# Antibody variants against a Gulosibacter DUF3263 domain-containing protein

The antibody Fv covered a largely helical surface of its target, a DUF3263 domain-containing protein from Gulosibacter. One part of this surface was rich in acidic residues, and the other was more hydrophobic. No antibody was made or assayed; all structures and binding effects were computed.

Target sequence: MSTQLDRRDPAPSHGLLGDEDARILEFEEENPRHTVHKEAKIRRQFGYSTARYYQILGTLVESPAALVAYPMLINRLRRIRDERRERRNRPTSDY

Starting design: VH: QVQLQESGPGLVKPSETLSLTCTVSGFSVSDNYWHWVRQAPGKGLEWLGVIQGDGITNYNTPFTSRLTISVDTSKNQFSLKLSSVTAADTAVYYCARPKGRALRHWGQGTLVTVSS VL: EIVLTQSPDFQSVTPKEKVTITCRASQSVGTSLHWYQQKPDQSPKLLIKHASILHSGIPSRFSGSGSGTDFTLTINSLEAEDAATYYCQQGSGSILTFGQGTKLEIK

The predicted pose of the binder on its target:
Amino acid sequence: MSTQLDRRDPAPSHGLLGDEDARILEFEEENPRHTVHKEAKIRRQFGYSTARYYQILGTLVESPAALVAYPMLINRLRRIRDERRERRNRPTSDY
Amino acid sequence: QVQLQESGPGLVKPSETLSLTCTVSGFSVSDNYWHWVRQAPGKGLEWLGVIQGDGITNYNTPFTSRLTISVDTSKNQFSLKLSSVTAADTAVYYCARPKGRALRHWGQGTLVTVSS
Amino acid sequence: EIVLTQSPDFQSVTPKEKVTITCRASQSVGTSLHWYQQKPDQSPKLLIKHASILHSGIPSRFSGSGSGTDFTLTINSLEAEDAATYYCQQGSGSILTFGQGTKLEIK
Repeated sequence: MSTQLDRRDPAPSHGLLGDEDARILEFEEENPRHTVHKEAKIRRQFGYSTARYYQILGTLVESPAALVAYPMLINRLRRIRDERRERRNRPTSDY
Repeated sequence: QVQLQESGPGLVKPSETLSLTCTVSGFSVSDNYWHWVRQAPGKGLEWLGVIQGDGITNYNTPFTSRLTISVDTSKNQFSLKLSSVTAADTAVYYCARPKGRALRHWGQGTLVTVSS
Repeated sequence: EIVLTQSPDFQSVTPKEKVTITCRASQSVGTSLHWYQQKPDQSPKLLIKHASILHSGIPSRFSGSGSGTDFTLTINSLEAEDAATYYCQQGSGSILTFGQGTKLEIK
């Protein structure tokens, strides 16, 4: 589904979360662990490849509108991202 | 099948703390989101708040100063405490488990009366 | 806070008639709008999720439609067992809210 390119309707700084973005976040709440079943559901529900889904999710993690509507999810995803960045940056900088 | 069962005292004195527990079977309390909803007699449904199994909470605005929701993973339970109660807090209290943002599974409800 | 206003508050209806209940949101909720049935002395029961998706085990006489701010629950051929109070609920924001309820009585 590359026709959506690398952009989606961004969450505006003062606006509401778009309906498809809300559906993606709700889906992530229901399916937190990555599995083969999750990959199949992503294709069926959204028509996206796994890679495209996580690109979109990564953009949503930075969205102020997503944080307002899904604070528990977004804060958890930000913590996981920050922990991964710290591990990668720390070990690489020592080598 | 997910089953939810509310428990706690049915009568609470004004200014005291209302305390309820929801016992969960069929799912681990630590792997899910858990909601509290109440209904005053003859009135509509009012959402109180949610807890994620890791202990992170989000409360409805009028209750942020009085409401505490917590989890006890060893007993597979989550709990509600509402401090400084008045007659307006008399209601049937429900625990619920969502699917997405819909509340799919509900406990049977327990009536709590605040005598004034 | 997103306020949901249902219409009507109360309706007395004859079996086999079509019933329509509306829910209006104070701001857009997209399709994050869910419907519940509650019979006296019972817990609410999920009927419809995401405006139009029938929950498992719910009879096909129930249907829902709408997006944004205006939503409708329809019962196409009312049965006596459908006497209940019906609630809409939005899940668009971080705080969930319910409509005030619509009570249906059967003549």

Numbering is sequential along each chain. Initially, heavy-chain Tyr33, Val50, Ile56 and Asn58 gathered around target Met72, while the third heavy-chain loop (CDR-H3) met target Glu26, Glu29, Glu30, Ala69 and Tyr70. The light chain contacted target Asp19, Arg23, Glu26 and Pro71.

## Heavy-chain glycine 100 to tyrosine

Changing glycine 100 to tyrosine in CDR-H3 made predicted binding stronger than in the starting design. Glycine had offered only a backbone hydrogen bond to target Glu30. Tyrosine kept it, packed against target Glu26, Phe27 and Glu30, and hydrogen-bonded to target Asn31. These additions probably outweighed the loss of a backbone hydrogen bond from heavy-chain Arg101 to target Glu26. The change was carried forward.

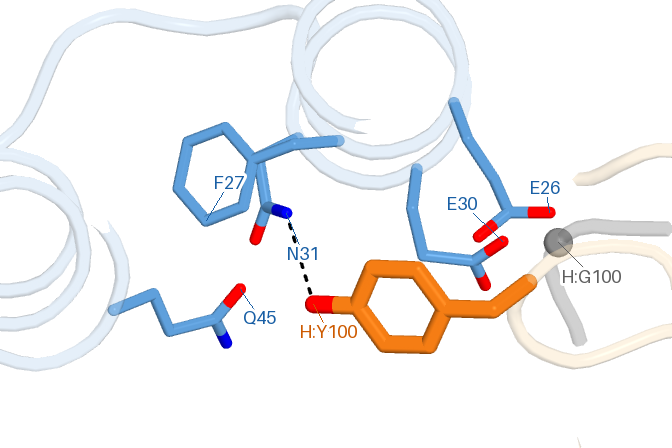
Heavy-chain glycine 100 (gray) to tyrosine (orange), with target Glu26, Phe27, Glu30 and Asn31 in blue. Throughout, dashed lines are the polar contacts of just the one model drawn; a bond that most other predictions lack is treated as absent in the text.

## Light-chain serine 94 to leucine

With serine 94 changed to leucine in CDR-L3, the antibody was predicted to bind far worse than the best design so far. Serine had rested against target Pro71. The mutant could not be placed reliably, so crowding by the larger leucine was only a possible explanation. Serine was kept.

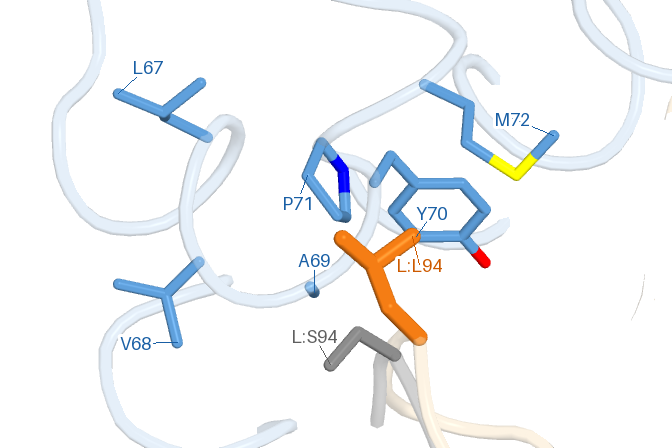
Light-chain serine 94 to leucine, overlaid on the earlier pose near target Ala69 and Pro71.

## Heavy-chain aspartate 31 to arginine

The aspartate 31 to arginine mutant had much lower predicted affinity than the best design so far. This CDR-H1 aspartate had formed a salt bridge with target Arg33. Reversing its charge may have turned attraction into repulsion, although no dependable complex emerged to show it. The change was dropped.

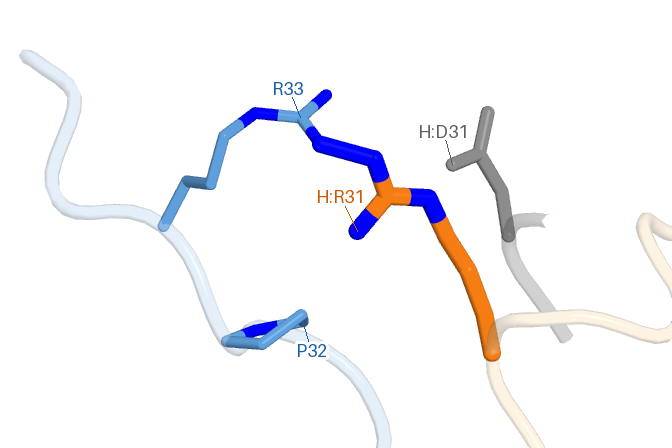
Heavy-chain aspartate 31 to arginine, beside target Pro32 and Arg33.

## Heavy-chain arginine 101 to phenylalanine

Changing arginine 101 to phenylalanine in CDR-H3 made predicted binding far weaker. Arginine had formed a salt bridge with target Glu29, hydrogen-bonded to the backbone of target Ala69, and lain against target Glu26 and Tyr70. The mutant's placement was uncertain, but an uncharged ring could supply neither polar interaction, which probably mattered. Arginine stayed.

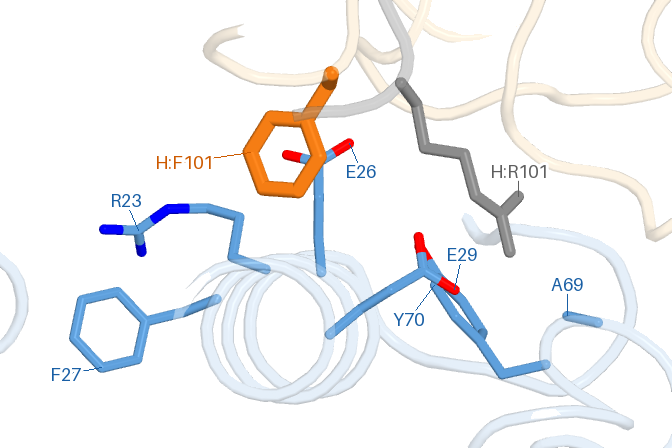
Heavy-chain arginine 101 to phenylalanine, overlaid on the earlier pose near target Glu26, Glu29, Ala69 and Tyr70.

## Heavy-chain asparagine 58 to arginine

When asparagine 58 was changed to arginine in CDR-H2, the antibody was expected to bind much worse. Asparagine had packed against target Met72, and a long, charged replacement may have been a poor neighbour for that nonpolar side chain. The mutant had no well-defined binding mode and was set aside.

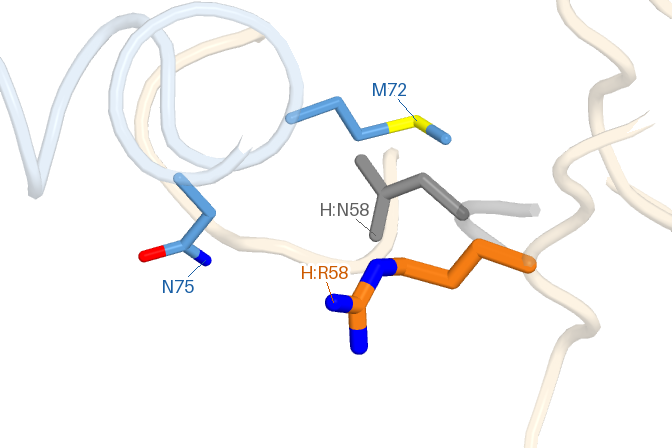
Heavy-chain asparagine 58 to arginine, with target Met72 and Asn75.

## Heavy-chain isoleucine 56 to valine

For the isoleucine 56 to valine mutant in CDR-H2, computed affinity increased relative to the best design so far. Valine, one carbon smaller but still branched and hydrophobic, preserved the packing against target Met72. Elsewhere, light-chain Thr31 regained a backbone hydrogen bond to target Asp19 seen in the starting design. The local contacts did not explain the gain. Heavy-chain Val56 was carried forward with Tyr100.

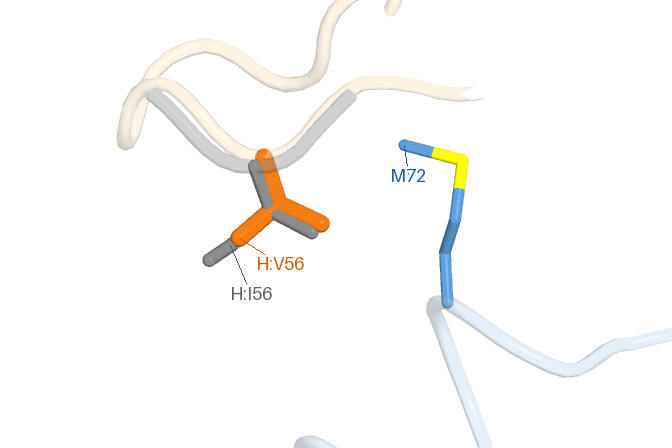
Heavy-chain isoleucine 56 to valine, next to target Met72.

## Heavy-chain glutamine 52 to arginine

Changing glutamine 52 to arginine in CDR-H2 greatly weakened modelled binding. Glutamine had only grazed target Met72 and Arg76. Added positive charge near target Arg76 may have been unfavorable, but the mutant gave no trustworthy structure in which to check this. Glutamine was retained.

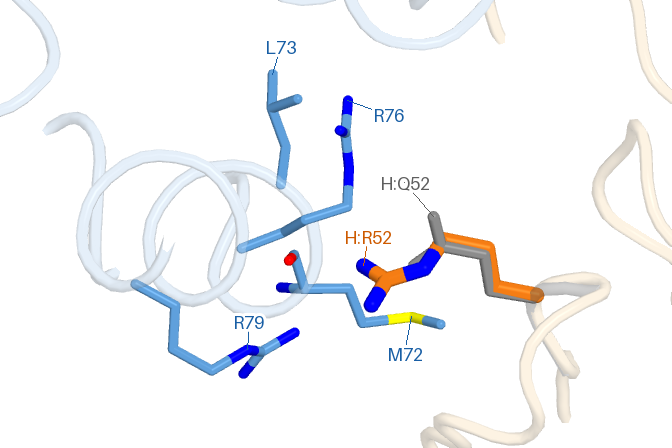
Heavy-chain glutamine 52 to arginine, overlaid on the earlier pose near target Met72, Leu73, Arg76 and Arg79.

## Heavy-chain proline 98 to glycine

With proline 98 changed to glycine, the antibody was predicted to bind far worse. Proline had made only marginal contact with target Glu30, and the mutant's contacts were unresolved. Because proline restricts the backbone and glycine frees it, the change may have loosened CDR-H3. It was not kept.

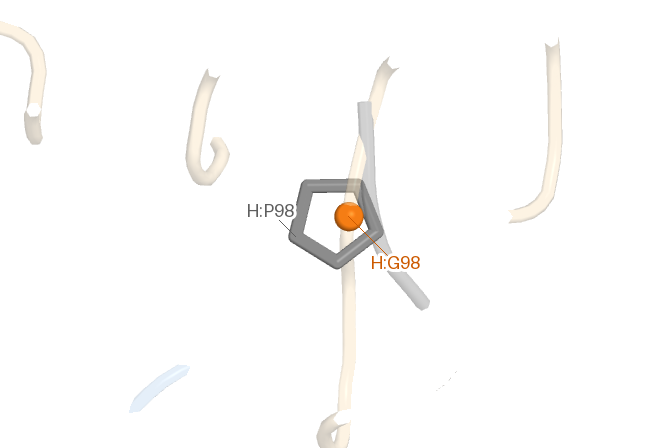
Heavy-chain proline 98 to glycine, overlaid on the earlier pose, with no target residue close enough to draw.

## Heavy-chain aspartate 31 to tyrosine

In the aspartate 31 to tyrosine mutant, predicted affinity fell sharply. In the best design so far, aspartate only brushed target Arg33, so direct contact hardly explained the loss. Tyrosine, like arginine earlier, left the complex poorly defined, suggesting a preference for a small or acidic residue here. Aspartate remained.

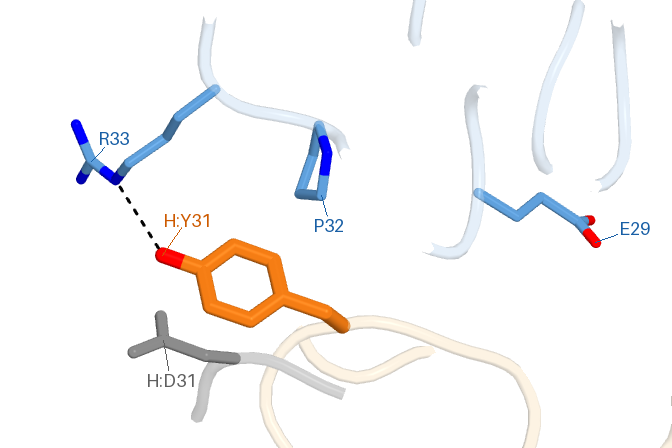
Heavy-chain aspartate 31 to tyrosine, with target Glu29, Pro32 and Arg33.

## Heavy-chain arginine 101 to tyrosine

Changing arginine 101 to tyrosine made computed binding much weaker. Unlike phenylalanine, tyrosine could in principle donate a hydrogen bond, as arginine had to the backbone of target Ala69. Both rings, however, lacked the charge that paired with target Glu29, a plausible shared cause. The mutant could not be positioned with confidence and was discarded.

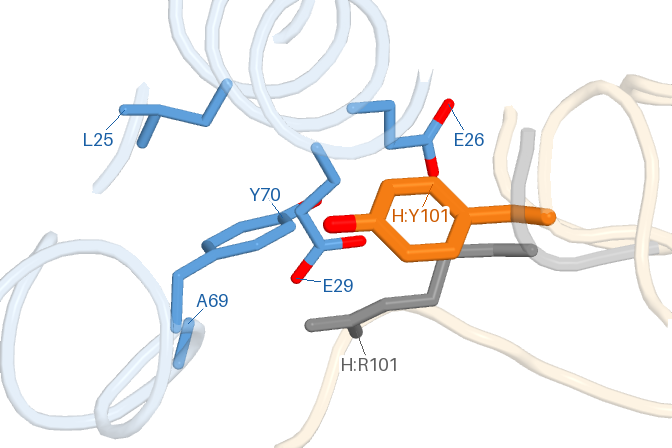
Heavy-chain arginine 101 to tyrosine, overlaid on the earlier pose near target Glu26, Glu29, Ala69 and Tyr70.

## Heavy-chain tyrosine 100 to serine

When tyrosine 100 was changed to serine, the antibody was expected to bind far worse. Serine retained a hydroxyl but was probably too short to cover target Glu26, Phe27 and Glu30 or to reach target Asn31. No reliable arrangement was found for the mutant, and tyrosine stayed.

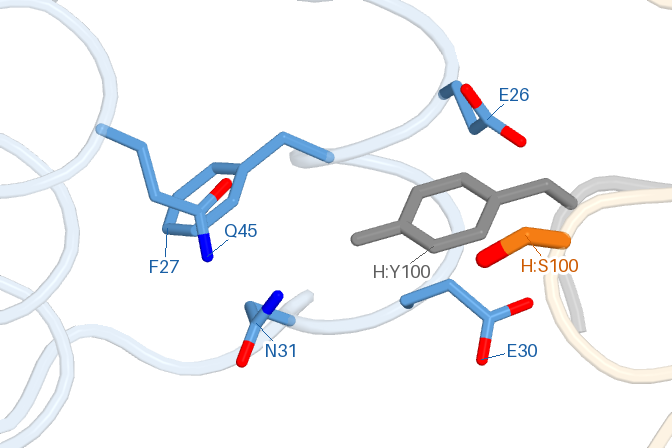
Heavy-chain tyrosine 100 to serine, with target Glu26, Phe27, Glu30 and Asn31.

## Heavy-chain tyrosine 100 to phenylalanine

The tyrosine 100 to phenylalanine mutant had far lower predicted affinity than the best design so far. It kept the ring but lacked the hydroxyl for bonding to target Asn31, and its binding mode was unclear. Together with the serine mutant, this suggested that ring and hydroxyl were both useful. That explanation was incomplete, since the starting glycine had supported a modelled interface with neither. Tyrosine was retained.

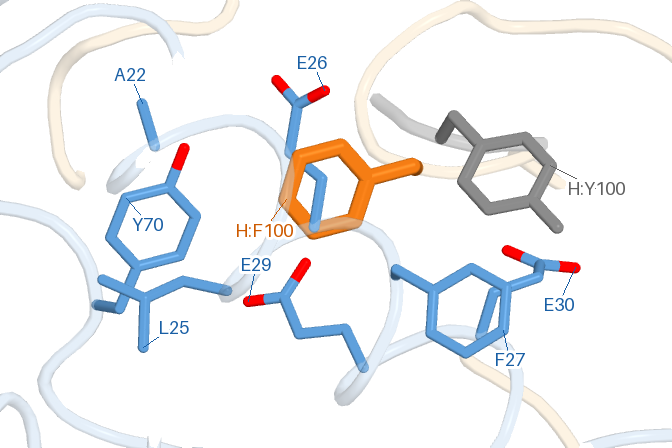
Heavy-chain tyrosine 100 to phenylalanine, overlaid on the earlier pose near target Glu26, Phe27 and Glu30.

## Heavy-chain lysine 99 to glutamine

Changing lysine 99 to glutamine in CDR-H3 made predicted binding far weaker. Lysine had scarcely contacted target Glu30 in the best design so far, but its charge may have attracted the acidic surface from a distance. The neutral replacement yielded no convincing complex and was dropped.

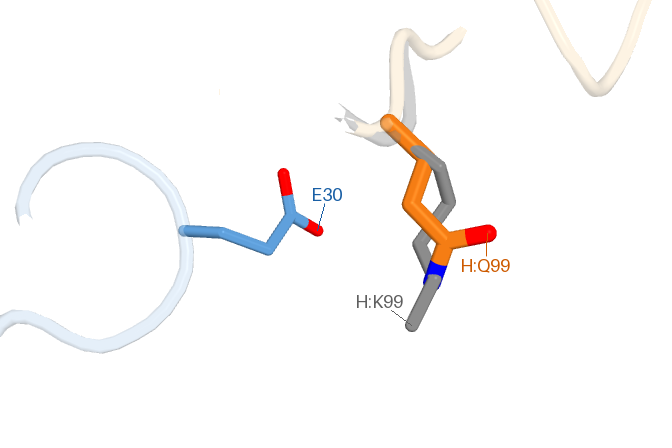
Heavy-chain lysine 99 to glutamine, overlaid on the earlier pose near target Glu30.

## Heavy-chain arginine 101 to phenylalanine, repeated

With arginine 101 changed to phenylalanine, now alongside heavy-chain Val56, the antibody was again predicted to bind far worse. Its placement remained uncertain, and losing the bonds to target Glu29 and Ala69 was still the likely cause. Arginine was kept.

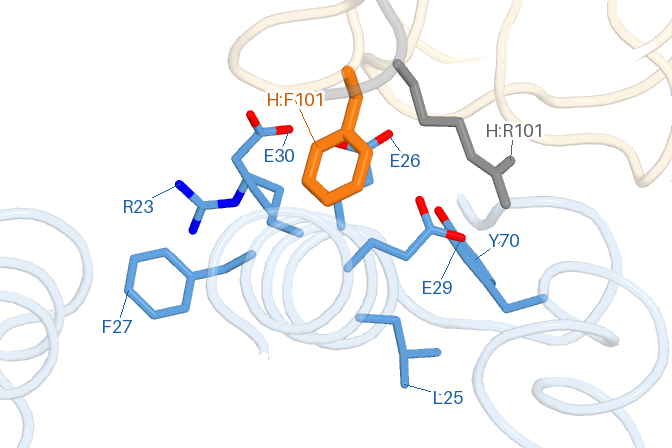
Heavy-chain arginine 101 to phenylalanine, overlaid on the earlier pose near target Glu26, Glu29 and Tyr70.

## Light-chain serine 94 to glutamate

For the serine 94 to glutamate mutant, computed affinity decreased greatly. In the best design so far, serine lay against target Pro71 and shared a backbone-to-backbone hydrogen bond with target Ala69. Such a close approach may have left little room for a longer, charged side chain. The mutant's interface could not be established, and serine remained.

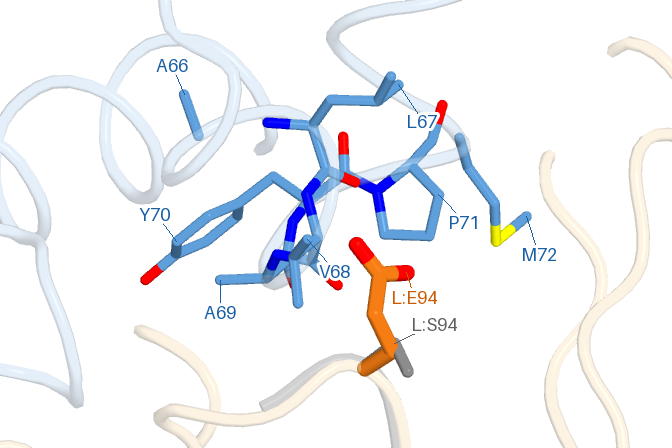
Light-chain serine 94 to glutamate, overlaid on the earlier pose near target Ala69, Tyr70 and Pro71.

## Light-chain glycine 93 to serine

Changing glycine 93 to serine in CDR-L3 made predicted binding stronger. Both residues only skimmed target Ala69, and the differences lay elsewhere. Light-chain Thr31 gained a hydrogen bond to target Arg23, and light-chain His50 gained packing against target Glu26, while light-chain Ser94 lost its backbone bond to target Ala69. The less flexible serine may have altered how the light chain sat. The change was carried forward.

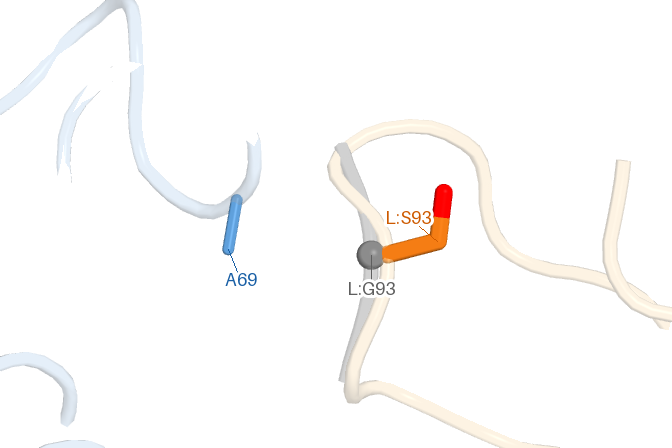
Light-chain glycine 93 to serine, beside target Ala69.

## Light-chain serine 94 to aspartate

When serine 94 was changed to aspartate, the antibody was expected to bind much worse than the best design so far. Serine had still packed against target Pro71, whereas the mutant had no credible bound structure and was discarded. Since neutral leucine and both acidic residues fared poorly, limited space was a better inference than charge alone.

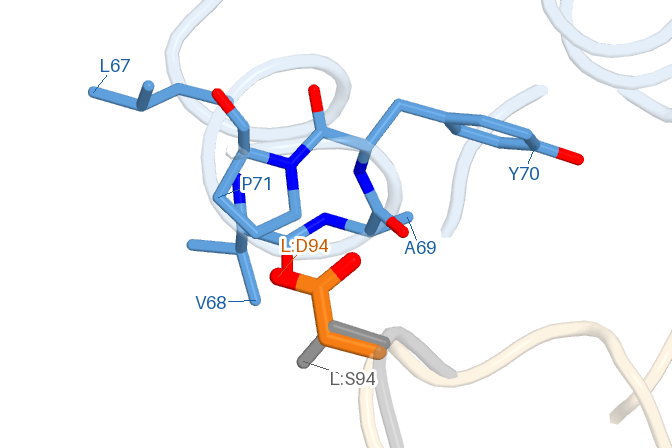
Light-chain serine 94 to aspartate, overlaid on the earlier pose near target Ala69, Tyr70 and Pro71.

## The combined changes

The best design overall combined heavy-chain glycine 100 to tyrosine, heavy-chain isoleucine 56 to valine and light-chain glycine 93 to serine. It was predicted to bind far better than the starting design, and its interface was modelled with confidence.

Final design: VH: QVQLQESGPGLVKPSETLSLTCTVSGFSVSDNYWHWVRQAPGKGLEWLGVIQGDGVTNYNTPFTSRLTISVDTSKNQFSLKLSSVTAADTAVYYCARPKYRALRHWGQGTLVTVSS VL: EIVLTQSPDFQSVTPKEKVTITCRASQSVGTSLHWYQQKPDQSPKLLIKHASILHSGIPSRFSGSGSGTDFTLTINSLEAEDAATYYCQQGSSSILTFGQGTKLEIK

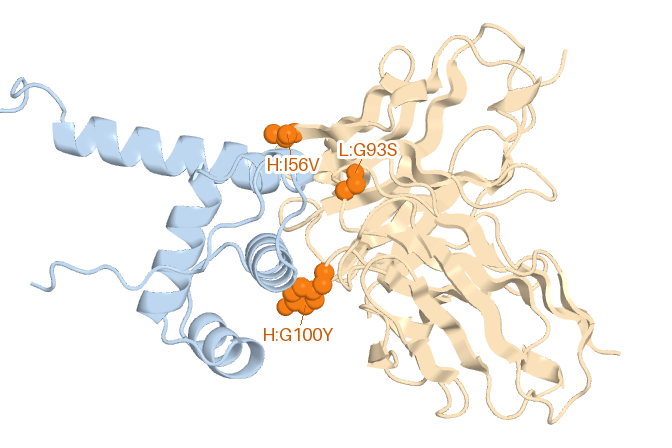
The final complex, with the target pale blue, the antibody pale orange and side chains that differ from the start as orange spheres.

## What the predictions favored

Against the acidic stretch from target Glu26 to Glu30, the predictions favored tyrosine at heavy-chain position 100, for ring packing and a hydrogen bond to target Asn31, and arginine at heavy-chain 101, for a salt bridge to target Glu29. Around target Met72, they favored the uncharged packing of heavy-chain Tyr33, Val50 and Val56. Light-chain Thr31 and His50 supplied polar contacts to target Asp19, Arg23 and Glu26, and small serines suited light-chain positions 93 and 94, near target Ala69 and Pro71. Heavy-chain Tyr33 and Val50 and light-chain Thr31 and His50 were never varied, so their roles rested on modelled contacts alone.

The predictions argued against serine or phenylalanine at heavy-chain 100, aromatic rings at heavy-chain 101, arginine at heavy-chain 52 or 58, and larger side chains at light-chain 94. They also favored keeping heavy-chain Asp31, Pro98 and Lys99, whose charge or shape appeared to matter despite little direct contact.